# Nanobody variants against a focadhesin-like protein

The target is a focadhesin-like protein from Neognathae, possibly a single domain of it: MLGSMPKLRAITLRLMTSLWERQDRIYPELQKYLVMSDTPSLSVDKDAQWEKLIAKAACIRDICRKRPYQHGADMLAAISQVLNECTKPDQASPAAIVLEGLRALCEAEVVSI

The starting nanobody, numbered sequentially along its chain, is: QVQLQESGGGLVAAGGSLRLSCAASGNTFGINRMGWYRQAPGKERELVASISRRGIAYYADSVKGRFTISRDNAKNTVYLAMASLKPEDTAVYYCAASRFKIKFGGYLKLVPGWYWGQGTQVTVSS

Folding the sequences together gives this model.
């Protein structure tokens, strides 16, 4: 259900990211929302999809910065997913945000080039 | 393709010490982090400590100040020195090694590589 409502999913991700920043034990539930597949809807709201993508990218970046060793490997798949969704020039901001997350993982040496 | 061999587990009294070792063999080129996870009965596996090739270490809050991770890159071996052991440290300790690499070829490609040992039991008696 939430996968077909991108505006609600964006709000939910922002809320859960804020809660997770206070308590890492929230992470399993947050990760479930983060990797949840989108369900096709009868109409596409591009602004809502962009808000969802931004919220997802920011969540990934924050996890990579704060808990790179605990959760960083999980975030590699999420980073790849976001970058695959950002194929157009007007989607540069979500891509830049997740690349900040990838940078944090490289600095922590969770991943190498 | 990478084999991890753990040693050093056993039974020890509370307040005691143990030193775990884990040697990596096989195709070890490109391993970037090595470390230790543990799993107590009925609990989820948790990261205890890890260390990069260049020596950047991470410790879980529960073991900071008591455990020290170190690495001998020439031997592809990681060590966990455990001091001031408590009964709550009782768990199966698993060695882990990661080789995650970014390849650029017109698009981002992640090369997966996560390897595990078979585990060694550490039991701390009260």
């Amino acid at each position: 259900m939430l996968g077909s409502m991108p505006k609600l999913r964006a709000i939910t991700l922002r809320l859960m990211t804020s809660l997770w920043e206070r308590q890492d034990r929230i992470y399993p539930e947050l990760q479930k929302y983060l990797v949840m597949s989108d369900t096709p809807s009868l109409s596409v709201d591009k602004d809502a999809q962009w808000e969802k993508l931004i919220a997802k990218a920011a969540c990934i970046r924050d996890i990579c910065r704060k808990r790179p060793y605990q959760h960083g490997a999980d975030m590699l798949a999420a980073i790849s997913q976001v970058l695959n969704e950002c194929t157009k020039p007007d989607q540069a901001s979500p891509a830049a945000i997740v690349l900040e997350g990838l940078r944090a993982l490289c600095e922590a040496e969770v991943v190498s080039i | 393709q990478v084999q991890l061999q753990e040693s050093g587990g056993g039974l020890v009294a509370a307040g005691g010490s143990l030193r775990l070792s884990c040697a990596a063999s096989g195709n070890t080129f490109g391993i970037n982090r090595m470390g230790w996870y543990r799993q107590a009965p009925g609990k989820e596996r948790e990261l205890v400590a890890s260390i990069s090739r260049r020596g950047i270490a991470y410790y879980a809050d529960s073991v900071k100040g008591r455990f020290t991770i170190s690495r001998d890159n020439a031997k592809n071996t990681v060590y966990l020195a455990m001091a001031s052991l408590k009964p709550e440290d009782t768990a199966v300790y698993y060695c882990a090694a990661s080789r995650f690499k970014i390849k650029f070829g017109g698009y981002l490609k992640l090369v997966p590589g996560w390897y595990w040992g078979q585990g060694t039991q550490v039991t701390v008696s009260s």

Every structure and binding effect here is a computer prediction, not a measurement.

## 1. S52->H

In the starting design, our first baseline, CDR2 residue S52 hydrogen-bonds to the target's E109 and lies against it. Is S52->H predicted to be a gain-of-affinity swap?

No, predicted affinity drops, and the baseline stays. The variant has no reliable docked structure, so its contacts are unknown. A histidine ring may be too bulky for a spot where a small hydroxyl reaches the glutamate.

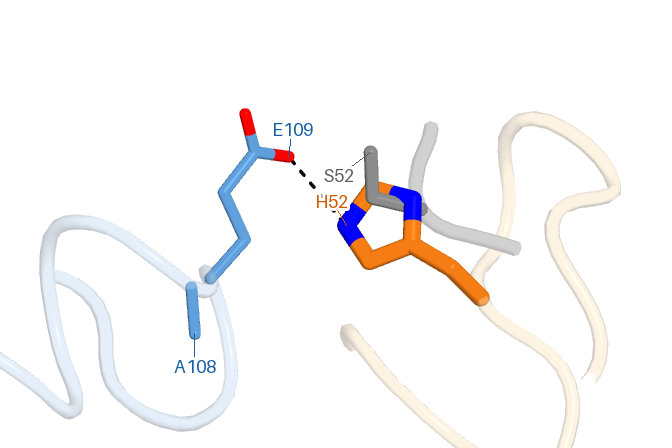
S52->H near target A108 and E109, with the old side chain in gray, the new one in orange and target residues in blue. Dashes in these pictures mark polar contacts in a single prediction; only those that persist from model to model count as bonds in the text.

## 2. R54->L/L108->K/L110->R

The binder's R54, in CDR2, forms a salt bridge with target E109. In CDR3, L108 rests on target L83 and L102, and L110 on target L76. With R54->L/L108->K/L110->R, would the modelled complex be more or less stable?

Less stable, so these swaps are dropped. No convincing binding mode emerges. Removing a salt bridge and bringing charges up against leucines could both hurt, but their effects cannot be separated here.

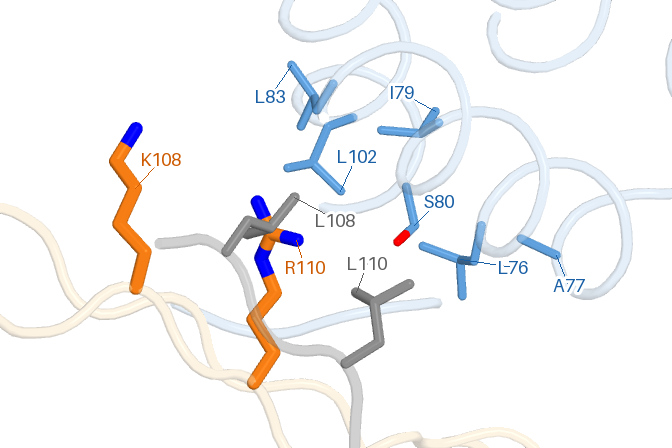
L108->K/L110->R with target residues including L76, L83 and L102.

## 3. Y58->N

The binder's Y58, in CDR2, leans on target Y69 and Q70 and hydrogen-bonds to the latter. With Y58->N, is the binder expected to hold the target any differently?

Yes, its predicted hold weakens, and Y58 stays. The variant cannot be placed with confidence. Asparagine can form hydrogen bonds, but probably lacks the reach and broad face of tyrosine.

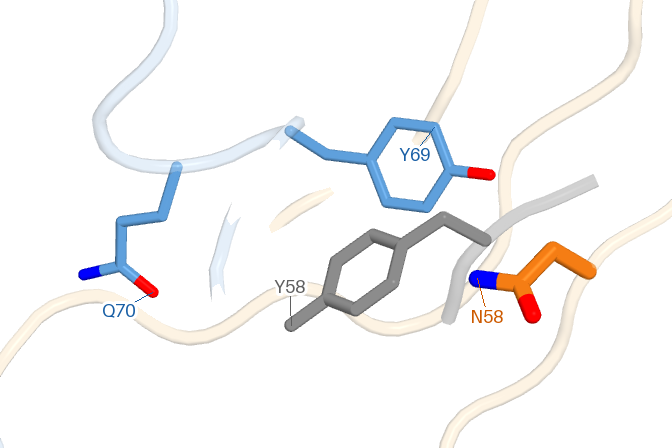
Y58->N beside target Y69 and Q70.

## 4. I56->R/A57->T/L110->R

In CDR2, I56 only grazes target Y69 and E109, while A57 has no consistent partner. The binder's L110 sits on target L76. In what direction, if any, would I56->R/A57->T/L110->R move predicted binding?

Downward, leaving the baseline as it is. The docking is too uncertain to show contacts. L110->R, shared with variant 2, is a plausible culprit because it replaces a hydrophobic contact with a charge, though neither variant isolates it.

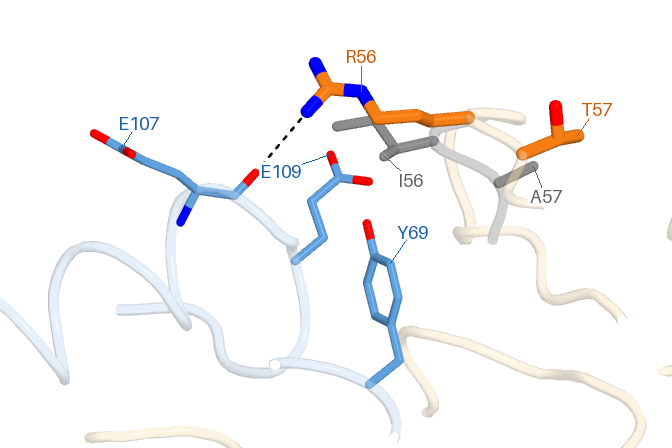
I56->R/A57->T near target Y69, E107 and E109.

## 5. Y58->R

The binder's Y58 contacts target Y69 and Q70, with a hydrogen bond to Q70. Does Y58->R raise computed affinity?

No, it lowers it, and the swap is discarded. There is no trustworthy structure to inspect. Arginine is long and donates hydrogen bonds, but its flexible, charged side chain seems a poor substitute for a rigid ring.

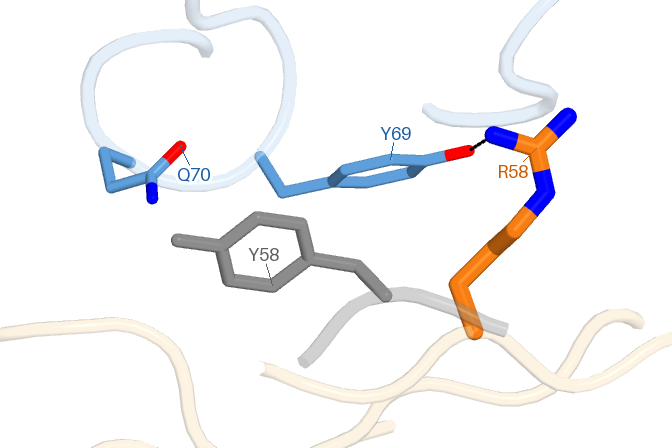
Y58->R beside target Y69 and Q70.

## 6. I102->A

The binder's I102, in CDR3, nestles against target L102, V111 and I113, and its backbone hydrogen-bonds to that of target S112. Would I102->A make the predicted complex more or less stable?

Less stable, so I102 remains. The variant finds no well-defined position on the target. Alanine can make the same backbone bond, which suggests that the loss comes from removing hydrophobic bulk.

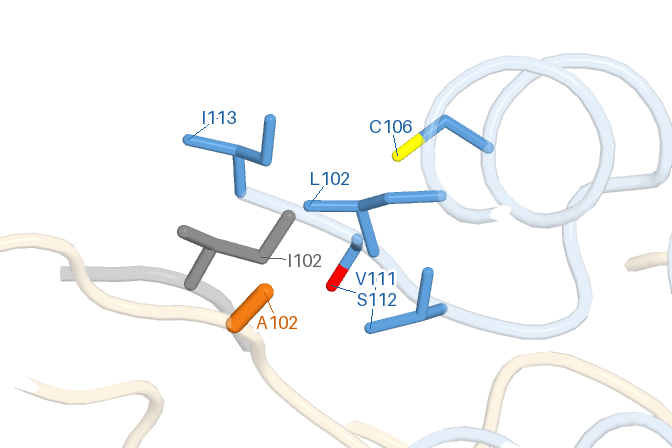
I102->A among target L102, V111, S112 and I113.

## 7. Y58->L

The binder's Y58 offers a ring to target Y69 and a hydrogen bond to target Q70. Does Y58->L change the modelled grip on the target?

Yes, the predicted grip loosens, and the baseline stands. Again the placement is uncertain. With polar, charged and aliphatic replacements all doing worse, the likely requirement is tyrosine's combination of ring and hydroxyl.

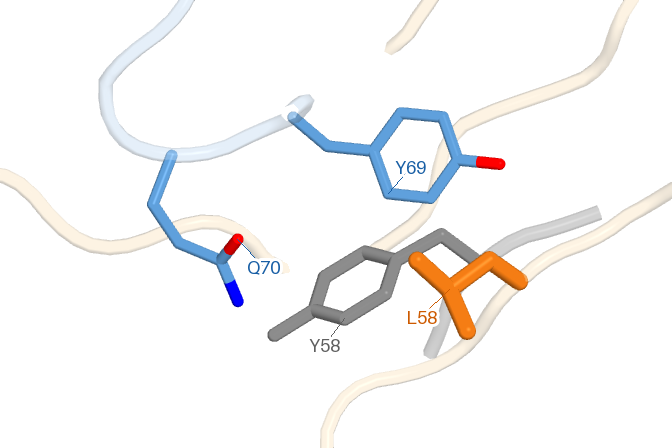
Y58->L beside target Y69 and Q70.

## 8. L110->I

The binder's L110 lies against L76 on a target helix. Which way, if at all, would L110->I move predicted binding?

Upward, and this variant becomes the baseline. I110 still contacts target L76, while the binder's N32, in CDR1, trades a hydrogen bond to the backbone of target V110 for one to target S112. Isoleucine preserves the hydrophobic character, but the contacts do not clearly explain the gain.

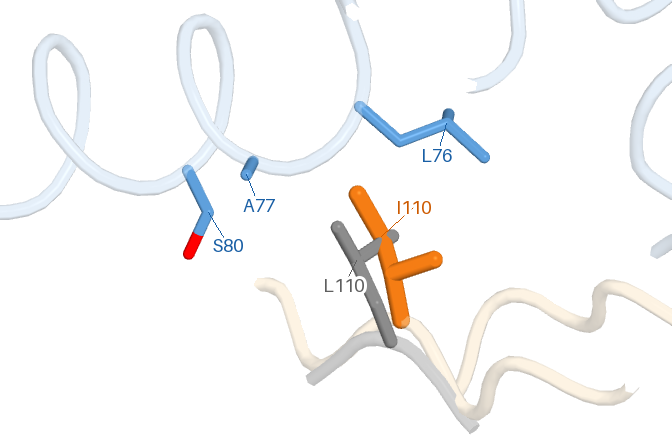
L110->I near target L76, A77 and S80.

## 9. R33->W/S50->D/L108->I

The binder's R33, in CDR1, touches target Y69, E109 and V110 and hydrogen-bonds to the backbone of target A108. Its S50 brushes target Y69, and its L108 meets target L83. Is R33->W/S50->D/L108->I expected to increase affinity?

No, predicted affinity falls sharply, and none of the swaps is kept. No credible complex is obtained. Tryptophan may be unable to reproduce arginine's hydrogen bond, and aspartate adds negative charge in the neighborhood of target E109, but no single swap can be blamed.

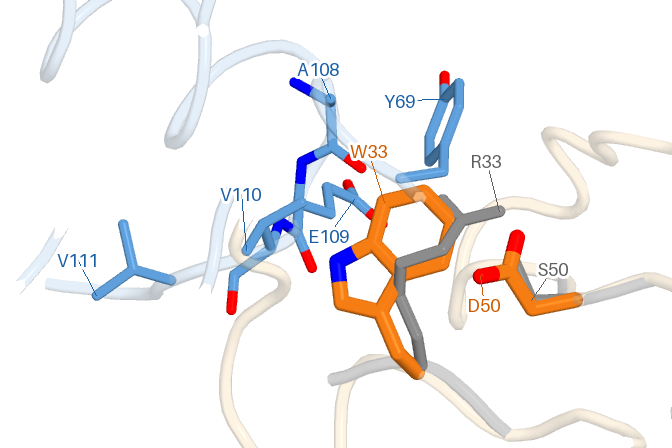
R33->W/S50->D overlaid on the baseline pose, with target Y69, A108, E109, V110 and V111.

## 10. I110->K

The binder's I110 makes a hydrophobic contact with target L76. With I110->K, would the computed complex be more or less stable?

Much less stable, so I110 stays. Although the variant lacks a dependable structure, this lone swap pins the loss on position 110. Pressing a charge against leucine is probably costly, which also fits both variants carrying L110->R.

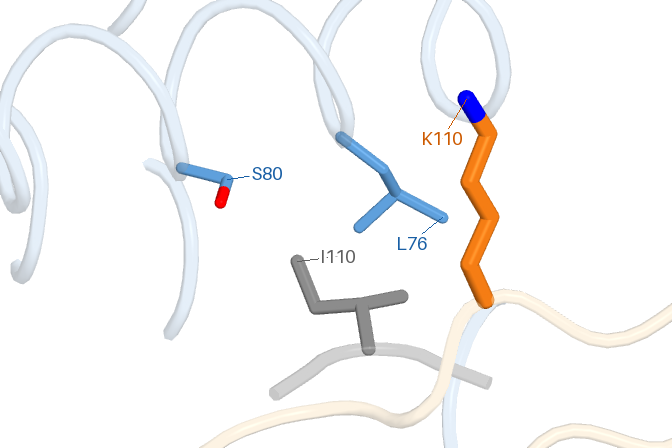
I110->K overlaid on the baseline pose, beside target L76 and S80.

## 11. I56->K

The binder's I56 now makes only glancing contact with target Y69 and E107. With I56->K, is the binder predicted to hold on any differently?

Yes, it is predicted to hold on better, and K56 joins the baseline. Lysine hydrogen-bonds to the backbone of target E107 and lies along target A108 and E109. Elsewhere, the binder's N32 loses its bond to target S112, and R33 loses contact with target E109 and V110.

A long, positive side chain appears to suit this acidic stretch, although no salt bridge is seen. Arginine here came with other swaps in variant 4, so its own effect is unknown.

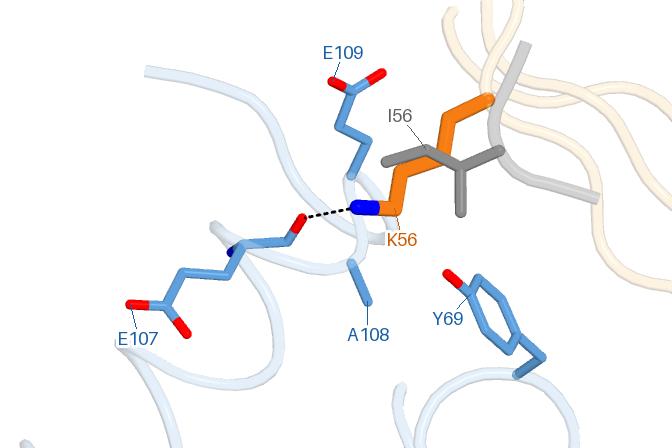
I56->K near target Y69, E107, A108 and E109.

## 12. I110->L/P112->R/W114->M

In CDR3, I110 contacts target L76, P112 has no regular partner, and W114 skims target A73. In what direction, if any, does I110->L/P112->R/W114->M shift modelled binding?

Upward, and all three swaps enter the baseline. The binder's L110 now reaches target L76, I79 and L102, R112 lies on target L76 and A77, and M114 makes no lasting contact. The binder's R33 and F100 both pick up target V110.

Wider coverage of the helix may explain the gain. Leucine trailed isoleucine in variant 8, so its return deserves no credit by itself.

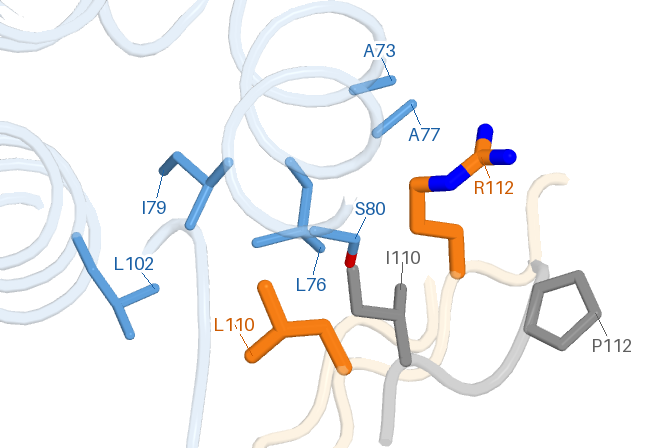
I110->L/P112->R with target A73, L76, A77, I79, S80 and L102.

## 13. I102->M/L108->V/L110->F

The binder's I102 contacts target L102, V111 and I113 and pairs backbones with target S112. Its L108 now just brushes target L83, L99 and L102, while its L110 sits on target L76, I79 and L102. Is I102->M/L108->V/L110->F a predicted gain in affinity?

Yes, predicted affinity improves, making this the baseline. M102 keeps the backbone pairing but contacts target L76 and S80. V108 meets target S80 and L83, and its backbone hydrogen-bonds to target N84. F110 covers target A73, L76 and A77.

The binder's F104 gains target L102 and I113, and its Y107 gains target N84. Its R112 leaves target L76 and A77, and N32 loses a hydrogen bond to the backbone of target V110. The benefit probably comes from CDR3 repacking as a unit.

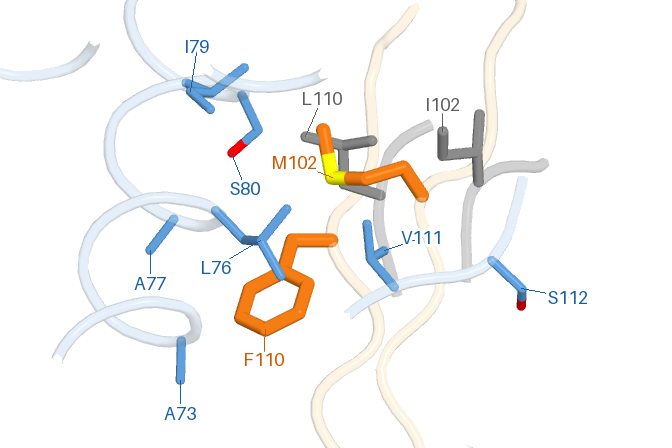
I102->M/L110->F with target residues including A73, L76, A77, S80 and S112.

## 14. R33->K/R54->K/Y107->R

The binder's R33 touches target Y69, E109 and V110 and bonds to the backbone of target A108. Its R54 rests on target E109, and its Y107 on target N84. Would R33->K/R54->K/Y107->R leave the modelled complex more or less stable?

Far less stable, so the baseline is retained. The binder shifts: K33 has no persistent contact, K54 hydrogen-bonds to the backbone of target Q70, and R107 still meets target N84. Framework residue L47 leaves target Y69, and the binder's S52 lets go of target E109.

New contacts, including a hydrogen bond from the binder's R99 to the backbone of target E109, do not compensate. Keeping the charge may not be enough to replace arginine's flat guanidinium group, though the swaps are not tested separately.

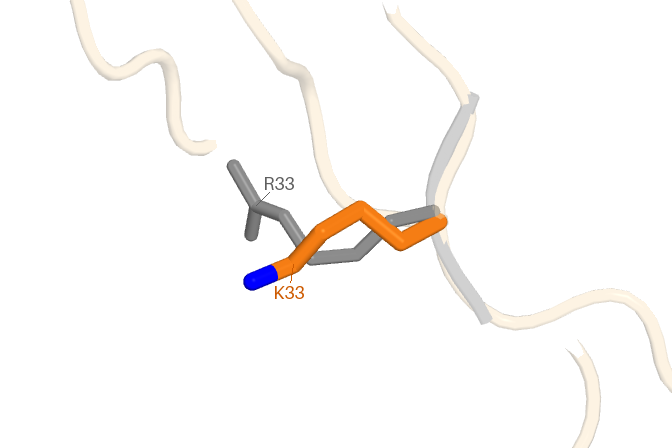
R33->K with the baseline binder overlaid on the variant's pose, and no target residue near enough to draw.

## 15. Y58->P/M102->L/F110->L

The binder's Y58 contacts target Y69 and hydrogen-bonds to target Q70. Its M102 touches target L76 and S80 and pairs backbones with target S112, and F110 spans target A73, L76 and A77. Does Y58->P/M102->L/F110->L alter the predicted hold?

Yes, the predicted hold is much weaker, and the swaps are set aside. P58 keeps target Y69 but loses the bond to Q70. The binder's L102 retains the backbone pairing and touches target L76 and L102, while its L110 no longer reaches target A73. Binder F100, F104 and Y107 lose target V110, L102 and N84, respectively.

Losing Y58 is a reasonable suspect given the earlier single swaps, but looser CDR3 packing may contribute.

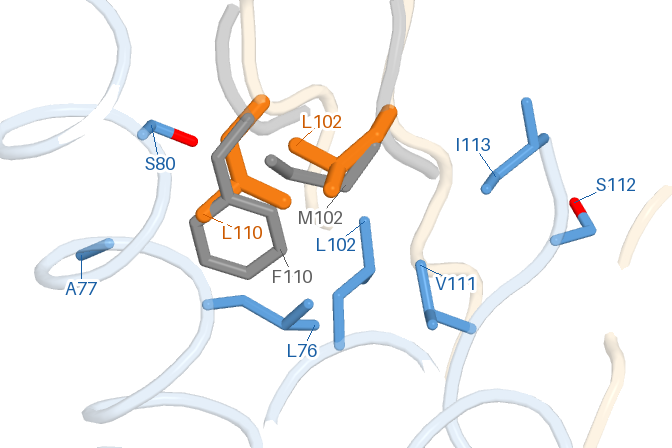
M102->L/F110->L with target residues including L76, A77, L102 and S112.

## 16. N32->H/R33->Y/R54->Y

The binder's N32 lightly touches the target from E109 to S112. Its R33 contacts target Y69, E109 and V110 and bonds to the backbone of target A108, while R54 leans on target E109. Where, if anywhere, would N32->H/R33->Y/R54->Y take computed binding?

Steeply downward, so the baseline holds. No reliable arrangement is found. Exchanging arginines for rings removes positive charge around target E109 and may crowd the loop. Every variant lacking R33 fares far worse, though always with other swaps present.

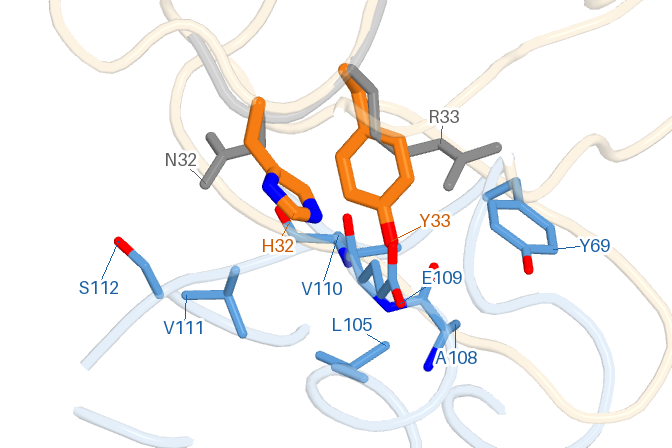
N32->H/R33->Y overlaid on the baseline pose, with target residues including Y69, A108, E109 and V110.

## 17. Y58->H/F104->R/V108->I

The binder's Y58 touches target Y69 and bonds to target Q70, and F104 lies on target L102 and I113. Its V108 contacts target S80 and L83, with a backbone hydrogen bond to target N84. Is Y58->H/F104->R/V108->I predicted to improve affinity?

No, predicted affinity declines, and the baseline is unchanged. H58 keeps target Y69 but not the bond to Q70, R104 finds no stable partner, and I108 reproduces valine's contacts. Binder M102 trades target L76 for I113, F110 trades target A77 for I79 and S80, and K56 loses target A108. The missing hydrogen bond and phenylalanine contacts are likely causes, though neither is isolated.

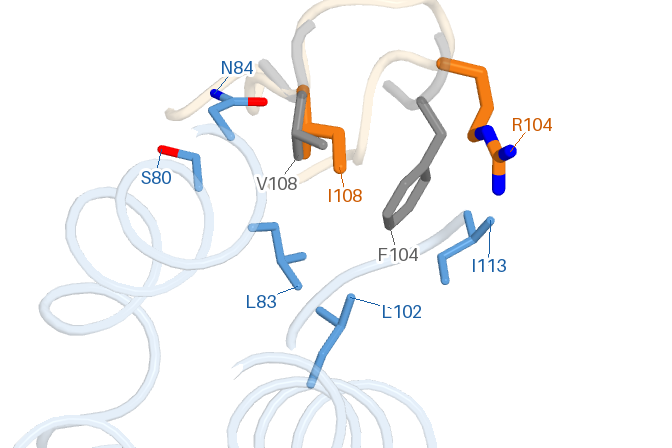
F104->R/V108->I with target S80, L83, N84, L102 and I113.

## The best design and what the target wants

Variant 13 is the best overall, with a confidently modelled interface and far better predicted binding than the start. It carries I56->K/I102->M/L108->V/L110->F/P112->R/W114->M.

Its sequence is: QVQLQESGGGLVAAGGSLRLSCAASGNTFGINRMGWYRQAPGKERELVASISRRGKAYYADSVKGRFTISRDNAKNTVYLAMASLKPEDTAVYYCAASRFKMKFGGYVKFVRGMYWGQGTQVTVSS

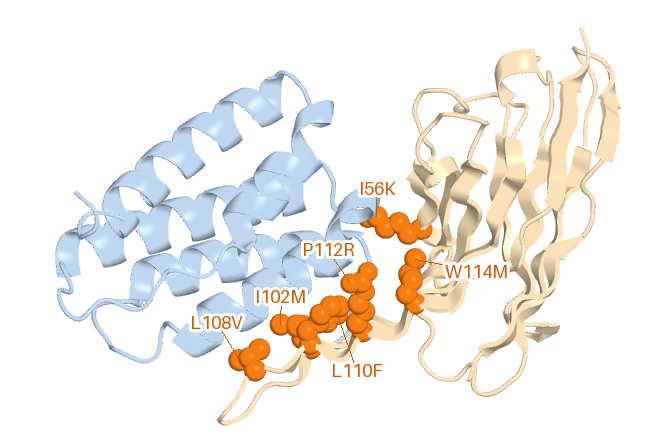
The final complex, with the target in pale blue, the binder in pale orange and side chains that differ from the start as orange spheres.

Around the target's E107 to V110, the predictions favor positive and hydrogen-bonding side chains: arginine at binder positions 33 and 54, a small serine at 52 and lysine at 56. The evidence for S52 and K56 comes from single swaps, and that for the arginines only from combinations. Target Y69 and Q70 are best served by the binder's Y58, with framework L47 also touching Y69.

Along the target helix from A73 to N84, and at target L102, V111 and I113, the predictions favor a largely hydrophobic CDR3. The binder's F100, M102, F104, V108 and F110 supply that surface, flanked by Y107 and R112, while the backbones at 100 and 102 pair with target S112.

The predictions argue against a positive charge at binder position 110, shrinking 102 to alanine, enlarging 52 to histidine and replacing Y58. Less directly, they also discourage giving up the binder's R33 or F104.